Biochemist: Let's start with the surface this nanobody covers: mostly helix, with greasy patches set among charged residues, plus a loop at one edge. The target is an HPr domain-containing protein from Eubacteriales. Numbering simply runs along each chain.
Target sequence: MTTATVNIDSLDKIQAFVKIINEYNGRFDLVSGCSRVNAKSIMGIFSLDISRPLHLNIYNDENAAYVTDAISAFIINGR
Starting nanobody sequence: EVQLVESGGGLVQAGGSLRLSCVASGITISNDLLAWYRQPPGNERDWVAIILSVNTLYADSVKGRFTVSRDNAKNTLYLQMNSLEPEDTATYYCWDLNHDIWGQGTLVTVSS

The predicted pose of the binder on its target:
Amino acid sequence: MTTATVNIDSLDKIQAFVKIINEYNGRFDLVSGCSRVNAKSIMGIFSLDISRPLHLNIYNDENAAYVTDAISAFIINGR
Amino acid sequence: EVQLVESGGGLVQAGGSLRLSCVASGITISNDLLAWYRQPPGNERDWVAIILSVNTLYADSVKGRFTVSRDNAKNTLYLQMNSLEPEDTATYYCWDLNHDIWGQGTLVTVSS
Repeated sequence: MTTATVNIDSLDKIQAFVKIINEYNGRFDLVSGCSRVNAKSIMGIFSLDISRPLHLNIYNDENAAYVTDAISAFIINGR
Repeated sequence: EVQLVESGGGLVQAGGSLRLSCVASGITISNDLLAWYRQPPGNERDWVAIILSVNTLYADSVKGRFTVSRDNAKNTLYLQMNSLEPEDTATYYCWDLNHDIWGQGTLVTVSS
């Protein structure tokens, strides 16, 4: 499992993020505190506090590097 | 000063073509995640294309009609729009997602 911290604090960022994530197979969760939602569901993401950074869990190890590269614009920390 | 400037918009008849340009200054966009968005009159801004490092995603409504290209030497992103329809009428924006910077937009009007 690969994890990243992402900033998707606007509707346009959420839309772009979801479009990108949906191009990759596997399970992706966004986590904020105790809340966890499917990263492929724009409706699910709106239930989170998007004003704060979110934790992305990438469960498919085979494509994690491709996914991380594709969403690099949203990743914070270590840059 | 960092900015993106769109150009190439105008009035065109249905079935026609336009090419939009987005020129970046103050930043280099060659390795960035980029997008084209559009805002139809009286509606919310919506995606047109998202340019990834290895491919480009297109909205279903524009697939096969719109093509994105990038000229890194000119620090410029292009949107070639073919077979234009009245529903394509909108202000078109480019967006650099890495720097979180939007252009000011260029208006495209497609008349029937």
What holds the two together at the outset?

Structural biologist: Keep in mind that the structures and binding outcomes here are all computed, not measured, and only experiments could confirm them. In the starting model, the binder's CDR2 lays I50, L52 and L57 along the target's A16, K19, I20 and E23. Its CDR3 places W95 against D12 and K13, L97 against F74, and D100 in a salt bridge with K13. L33 in CDR1 meets A73. From the framework, R45 forms a salt bridge with D12, Y37 and W102 also sit on D12, D46 hydrogen-bonds to Q15, and W47 rests on Q15 and K19.

Biochemist: The first candidate has three mutations: L to I at position 33, L to Y at position 57 and D to Y at position 100. L33 touches the target's A73, L57 covers I20 and E23, and D100 pairs with K13. Do they weaken the interaction between the binder and the target?

Structural biologist: Yes, the predicted interaction is far weaker, and the model no longer settles on a confident placement. Y100 carries no negative charge to pair with K13, which may contribute, but the three changes can't be separated. The starting design remains the best design so far.

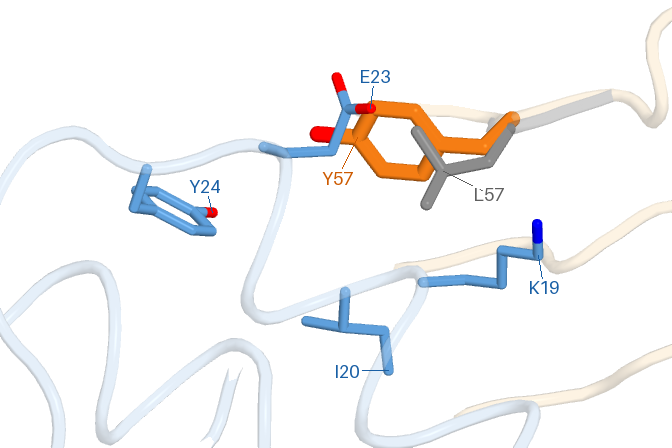
L to Y at position 57, laid onto the earlier pose near K19, I20, E23 and Y24 (old side chain gray, new one orange, target residues blue). These views use one predicted model apiece and draw its polar contacts as dashes; only those that persist from model to model count as bonds in the text.

Biochemist: Now S to E at position 30 with I to T at position 50, again on the starting design. S30 has no steady contact, while I50 lies against the target's A16, K19 and I20. Is binding lost?

Structural biologist: Yes, binding is predicted to decline sharply, with no reliable pose. A likely factor is that T50 is smaller and more polar than isoleucine, so it suits A16 and I20 less well. E30 could also matter. The starting design stays in place.

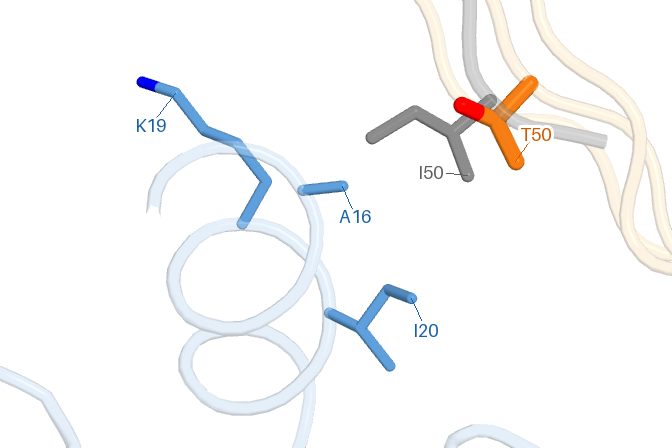
I to T at position 50, laid onto the earlier pose near A16, K19 and I20.

Biochemist: The next candidate combines L to N at position 52, L to M at position 57 and D to K at position 100. L52 touches the target's I20, L57 touches I20 and E23, and D100 holds K13. Does this undermine what the best design so far already does well?

Structural biologist: Yes, the prediction is that it undermines it badly, and the binder's position becomes uncertain. K100 would set a positive charge near the target's positive K13, a probable source of repulsion. N52 and M57 may share the blame. Nothing carries forward.

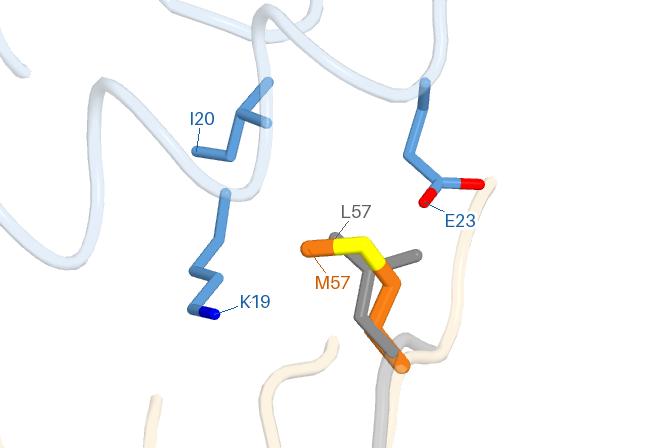
L to M at position 57, laid onto the earlier pose near K19, I20 and E23.

Biochemist: Then L to N at position 33, L to K at position 57 and D to Y at position 100. The old residues meet the target's A73, the I20 and E23 pair, and K13. In what direction, if any, would this move binding?

Structural biologist: Steeply downward, by the model's estimate, with no dependable pose. K57 might have attracted E23, but K19 is close by and also positive. N33 is polar where leucine met an alanine, and the D100 charge is gone again. Any of these could contribute. The starting design is still the one to beat.

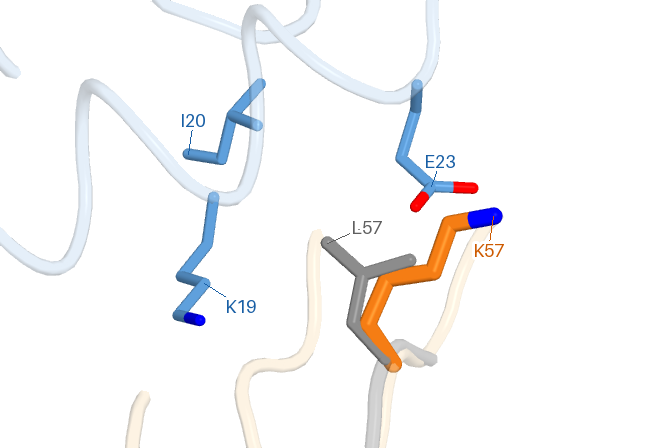
L to K at position 57, laid onto the earlier pose near K19, I20 and E23.

Biochemist: Here is a gentler change at 57, L to I, joined by L to N at position 52 and D to S at position 100. L57 covers the target's I20 and E23, L52 touches I20, and D100 pairs with K13. How does the set change affinity?

Structural biologist: It probably lowers it a great deal, and the modelled placement is not trustworthy. S100 is uncharged and N52 is polar beside the greasy I20, so either could hurt. I57 can't be judged in this company. The starting design is kept.

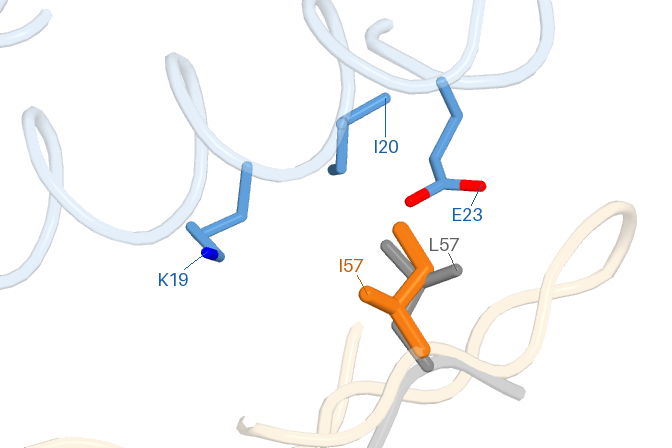
L to I at position 57, near K19, I20 and E23.

Biochemist: This candidate stays entirely hydrophobic: L to F at position 33, I to L at position 50 and L to W at position 57. L33 meets the target's A73, I50 spans A16, K19 and I20, and L57 covers I20 and E23. Does it weaken the interaction?

Structural biologist: Yes, much weaker is the prediction, and the pose is again uncertain. Greasy character is retained, so the bulk of F33 and W57 is a reasonable suspect, though the contacts don't settle it. The starting design holds its place.

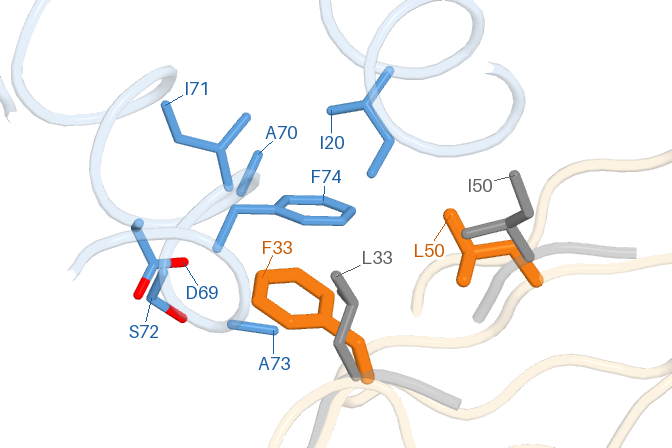
L to F at position 33 and I to L at position 50, laid onto the earlier pose near I20, D69, A70, I71, S72, A73 and F74.

Biochemist: Consider S to R at position 53 and W to D at position 95. S53 hydrogen-bonds to the target's D69, and W95 lies across D12 and K13. Is binding lost?

Structural biologist: Yes, a severe decline is predicted, with no firm pose. D95 gives up a broad aromatic surface and brings a negative charge near the target's D12, which probably costs more than any attraction to K13 returns. R53 changed too, so the split is unknown. The starting design goes on unchanged.

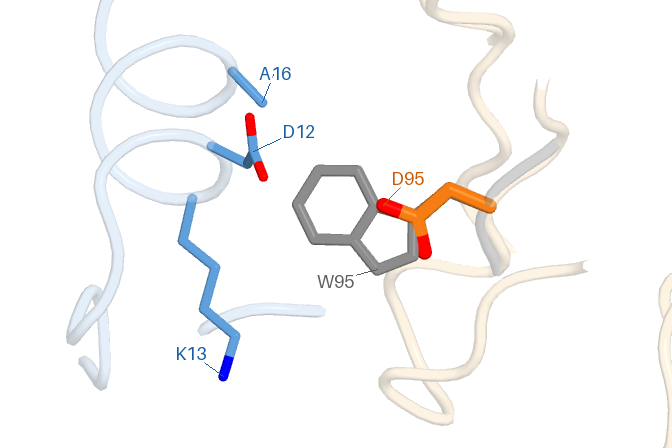
W to D at position 95, laid onto the earlier pose near D12, K13 and A16.

Biochemist: Next come L to V at position 33, S to D at position 53 and L to P at position 97. L33 touches the target's A73, S53 bonds to D69, and L97 sits on F74. Does this undermine the best design so far?

Structural biologist: Yes, it's predicted to be worse, though the drop isn't among the largest. V33 only grazes A70, and D53 has no steady contact, plausibly because it and D69 are both negative. P97 still sits on F74 and adds A73, so the loss doesn't obviously start there. The starting design remains.

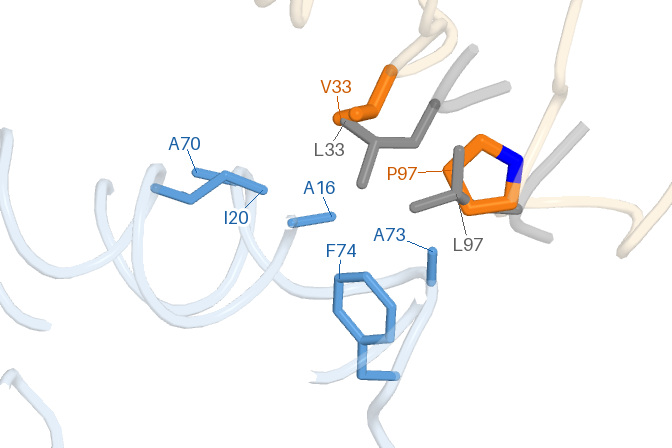
L to V at position 33 and L to P at position 97, near A16, I20, A70, A73 and F74.

Biochemist: What about L to G at position 57 with N to S at position 98? L57 covers the target's I20 and E23, and N98 rests on A73. In what direction would binding move?

Structural biologist: Far downward, according to the prediction, and the pose can't be relied on. Glycine has no side chain to cover I20, a likely cost, and S98 is smaller than asparagine. The pair can't be untangled, and the starting design carries on.

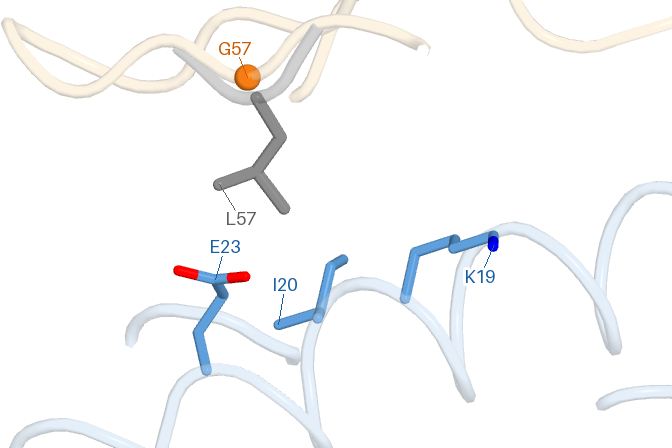
L to G at position 57, laid onto the earlier pose near K19, I20 and E23.

Biochemist: Another trio: L to M at position 52, L to I at position 57 and N to I at position 98. L52 touches the target's I20, L57 covers I20 and E23, and N98 sits on A73. How does affinity change?

Structural biologist: It probably rises, and by a large margin. M52 now covers I20, E23 and Y24, while I57 lies on K19 and E23. I98 only skims A73, and the hydrogen bonds from Y37 to Q15 and from S53 to D69 disappear. Methionine's long, flexible, greasy side chain may explain the wider CDR2 contact, but credit belongs to the trio. This becomes the best design so far.

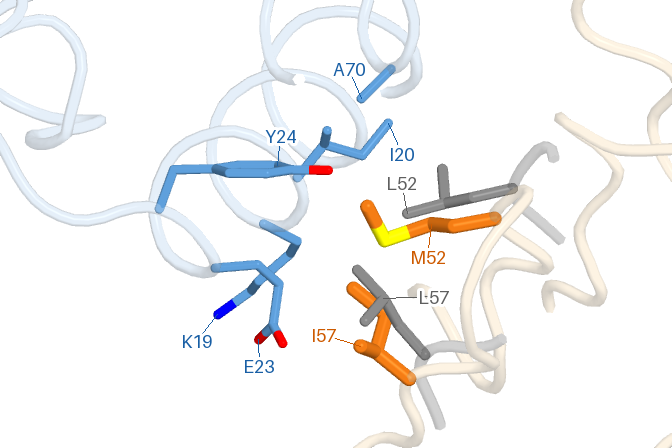
L to M at position 52 and L to I at position 57, near K19, I20, E23, Y24 and A70.

Biochemist: Building on that design, take S to A at position 53 and I to T at position 57. S53 now has only a faint contact with the target's D69, and I57 covers K19 and E23. Do they weaken the interaction?

Structural biologist: Yes, the model predicts a far weaker one. T57 merely brushes E23, A53 has no steady contact, and M52 loses Y24. Threonine's smaller, more polar side chain probably covers this patch less well, though A53 came with it. The M52, I57 and I98 design stays.

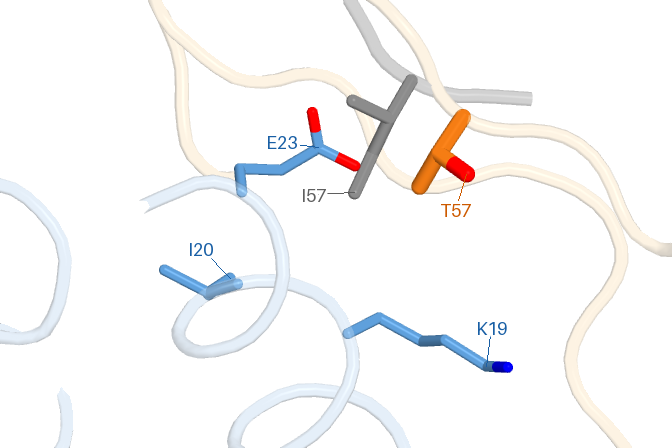
I to T at position 57, near K19, I20 and E23.

Biochemist: Now L to Y at position 33, S to A at position 53 and I to P at position 57. L33 meets the target's A73, S53 just reaches D69, and I57 covers K19 and E23. Is binding lost?

Structural biologist: Yes, it's expected to fall a long way, without a confident pose. Y33 is bulkier and more polar than leucine, and P57 is a rigid replacement, so both are suspects. The contacts can't choose between them. The same best design is retained.

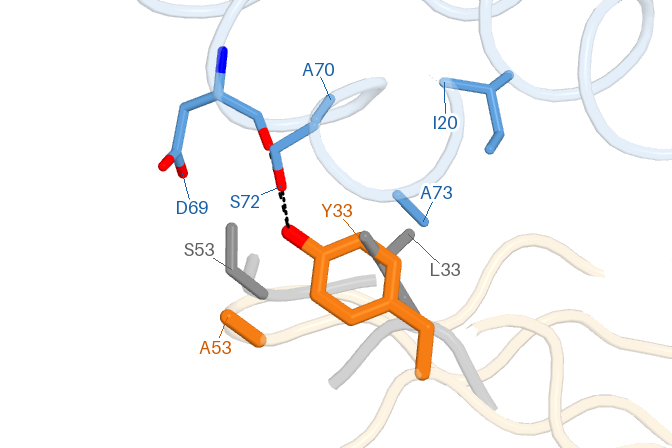
L to Y at position 33 and S to A at position 53, near I20, D69, A70, S72 and A73.

Biochemist: Then N to D at position 31, I to T at position 50 and M to N at position 52. N31 has no steady contact, I50 covers the target's A16, K19 and I20, and M52 spans I20, E23 and Y24. Does this undermine the best design so far?

Structural biologist: Yes, profoundly, by prediction, and the placement is lost. T50 and N52 both put more polar side chains against I20, which likely strips greasy contact from CDR2. D31 may add to it. Nothing is carried forward.

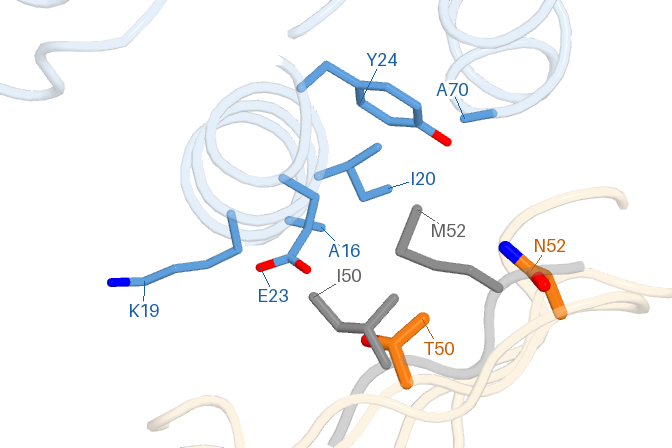
I to T at position 50 and M to N at position 52, laid onto the earlier pose near A16, K19, I20, E23, Y24 and A70.

Biochemist: Suppose only CDR2 changes: M to N at position 52 and I to M at position 57. M52 covers the target's I20, E23 and Y24, and I57 covers K19 and E23. In what direction does binding move?

Structural biologist: Strongly downward in the model, with no settled pose. Methionine is still present, but at 57 rather than 52, and N52 is shorter and polar where the long greasy chain had been. That fits the loss, although M57 isn't cleared. The best design is unchanged.

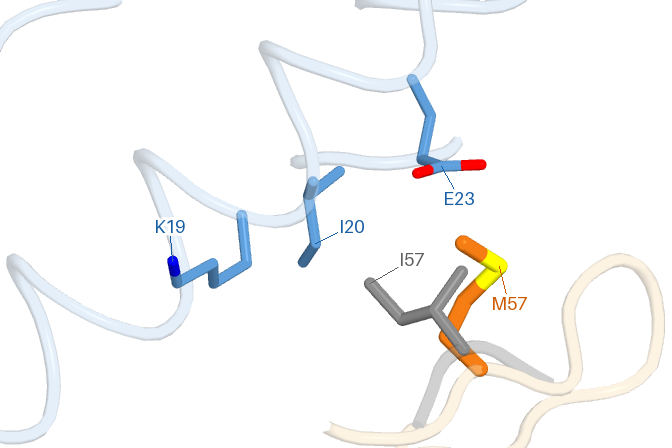
I to M at position 57, laid onto the earlier pose near K19, I20 and E23.

Biochemist: Next, S to A at position 53 and N to K at position 55. S53 has its faint touch on the target's D69, and N55 hardly reaches E23. How does affinity change?

Structural biologist: It probably goes up, a plain gain rather than a huge one. K55 lies against E23 and forms a salt bridge with it, opposite charges meeting, while A53 has no steady contact. K55 is the likelier contributor, but the two arrived together. This candidate becomes the best design so far.

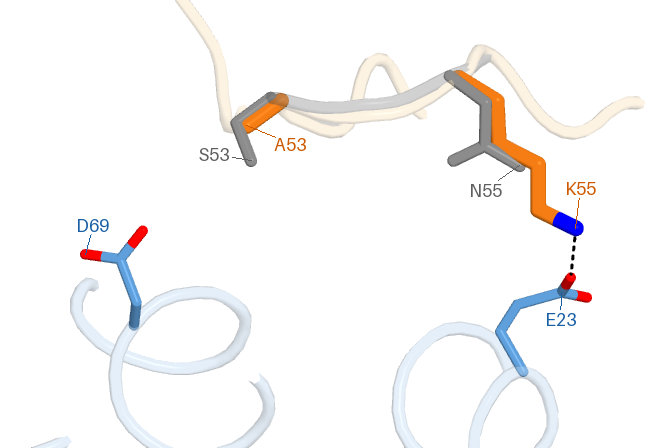
S to A at position 53 and N to K at position 55, near E23 and D69.

Biochemist: On that design, try two conservative swaps: L to I at position 33 and I to V at position 50. L33 now covers the target's A70 and A73, and I50 covers A16, K19 and I20. Do they weaken the interaction?

Structural biologist: Yes, the interaction is predicted to be much weaker. V50, one carbon smaller, keeps only I20. I33 spreads thin contacts over D69, A70, S72 and A73. M52 also loses E23 and Y24, and I57 loses K19. Less greasy reach at 50 may be part of the cause. The K55 design stays the best so far.

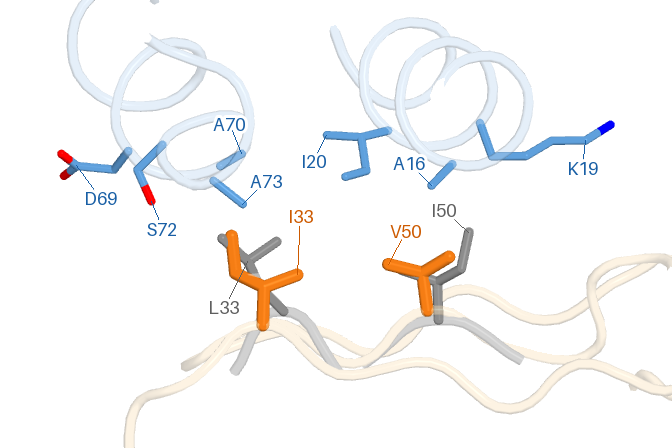
L to I at position 33 and I to V at position 50, near A16, K19, I20, D69, A70, S72 and A73.

Biochemist: And L to Y at position 33 with I to V at position 57? L33 covers the target's A70 and A73, and I57 covers K19 and E23. Is binding lost?

Structural biologist: Yes, a large decline is predicted, and no pose is confident. Y33 brings bulk and a polar group to a spot lined by small alanines, a plausible problem, while V57 is only slightly smaller than isoleucine. Still, the two weren't separated. The K55 design is kept.

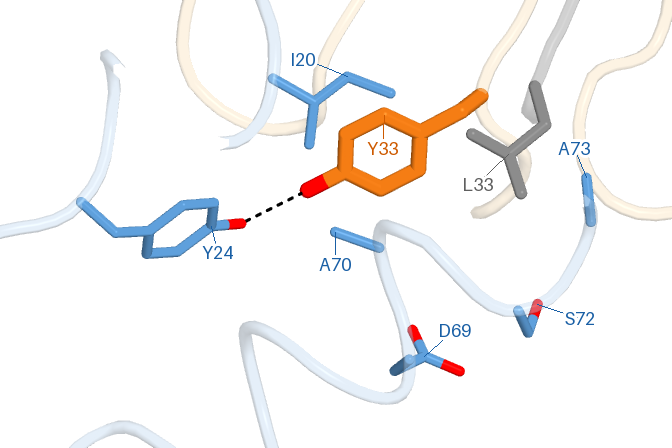
L to Y at position 33, near I20, Y24, D69, A70, S72 and A73.

Biochemist: So which design stands at the end, and what does this target want from a binder?

Structural biologist: The overall best is the starting nanobody with M52, A53, K55, I57 and I98, predicted to bind far better than the start.
Final nanobody sequence: EVQLVESGGGLVQAGGSLRLSCVASGITISNDLLAWYRQPPGNERDWVAIIMAVKTIYADSVKGRFTVSRDNAKNTLYLQMNSLEPEDTATYYCWDLIHDIWGQGTLVTVSS

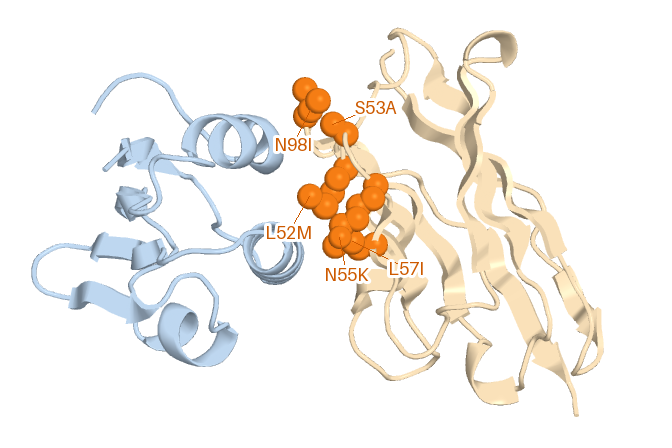
The whole final complex, with the target pale blue, the binder pale orange, and the side chains that differ from the start shown as orange spheres.

Structural biologist: The predictions favor a greasy CDR2 with one well-placed positive charge. I50 covers A16, K19 and I20, and the candidates with T, L or V there all fare far worse. Position 52 favors a long, flexible, greasy side chain such as methionine; asparagine appears only in failing sets. Isoleucine at 57 suits K19 and E23 when M52 is present, but it didn't rescue the set with N52 and S100. K55 answers E23.

Biochemist: And outside CDR2?

Structural biologist: Keep L33 over A70 and A73, since every candidate replacing it does worse. Keep D100 opposite K13: Y, K and S all appear in failing sets. W95 over D12 and K13, and L97 on F74, also look worth keeping, though each was changed only once, in company. Y37, R45, D46, W47 and W102 hold D12, Q15 and K19 throughout, but were never varied. Position 53 seems to tolerate a small alanine, and I98 arrived with a gain yet makes little contact, so its value is unclear. What to avoid is polar side chains against I20, bulk at 33, and lost or reversed charge facing K13. Almost all of this comes from combined mutations, so these are leanings, not rules.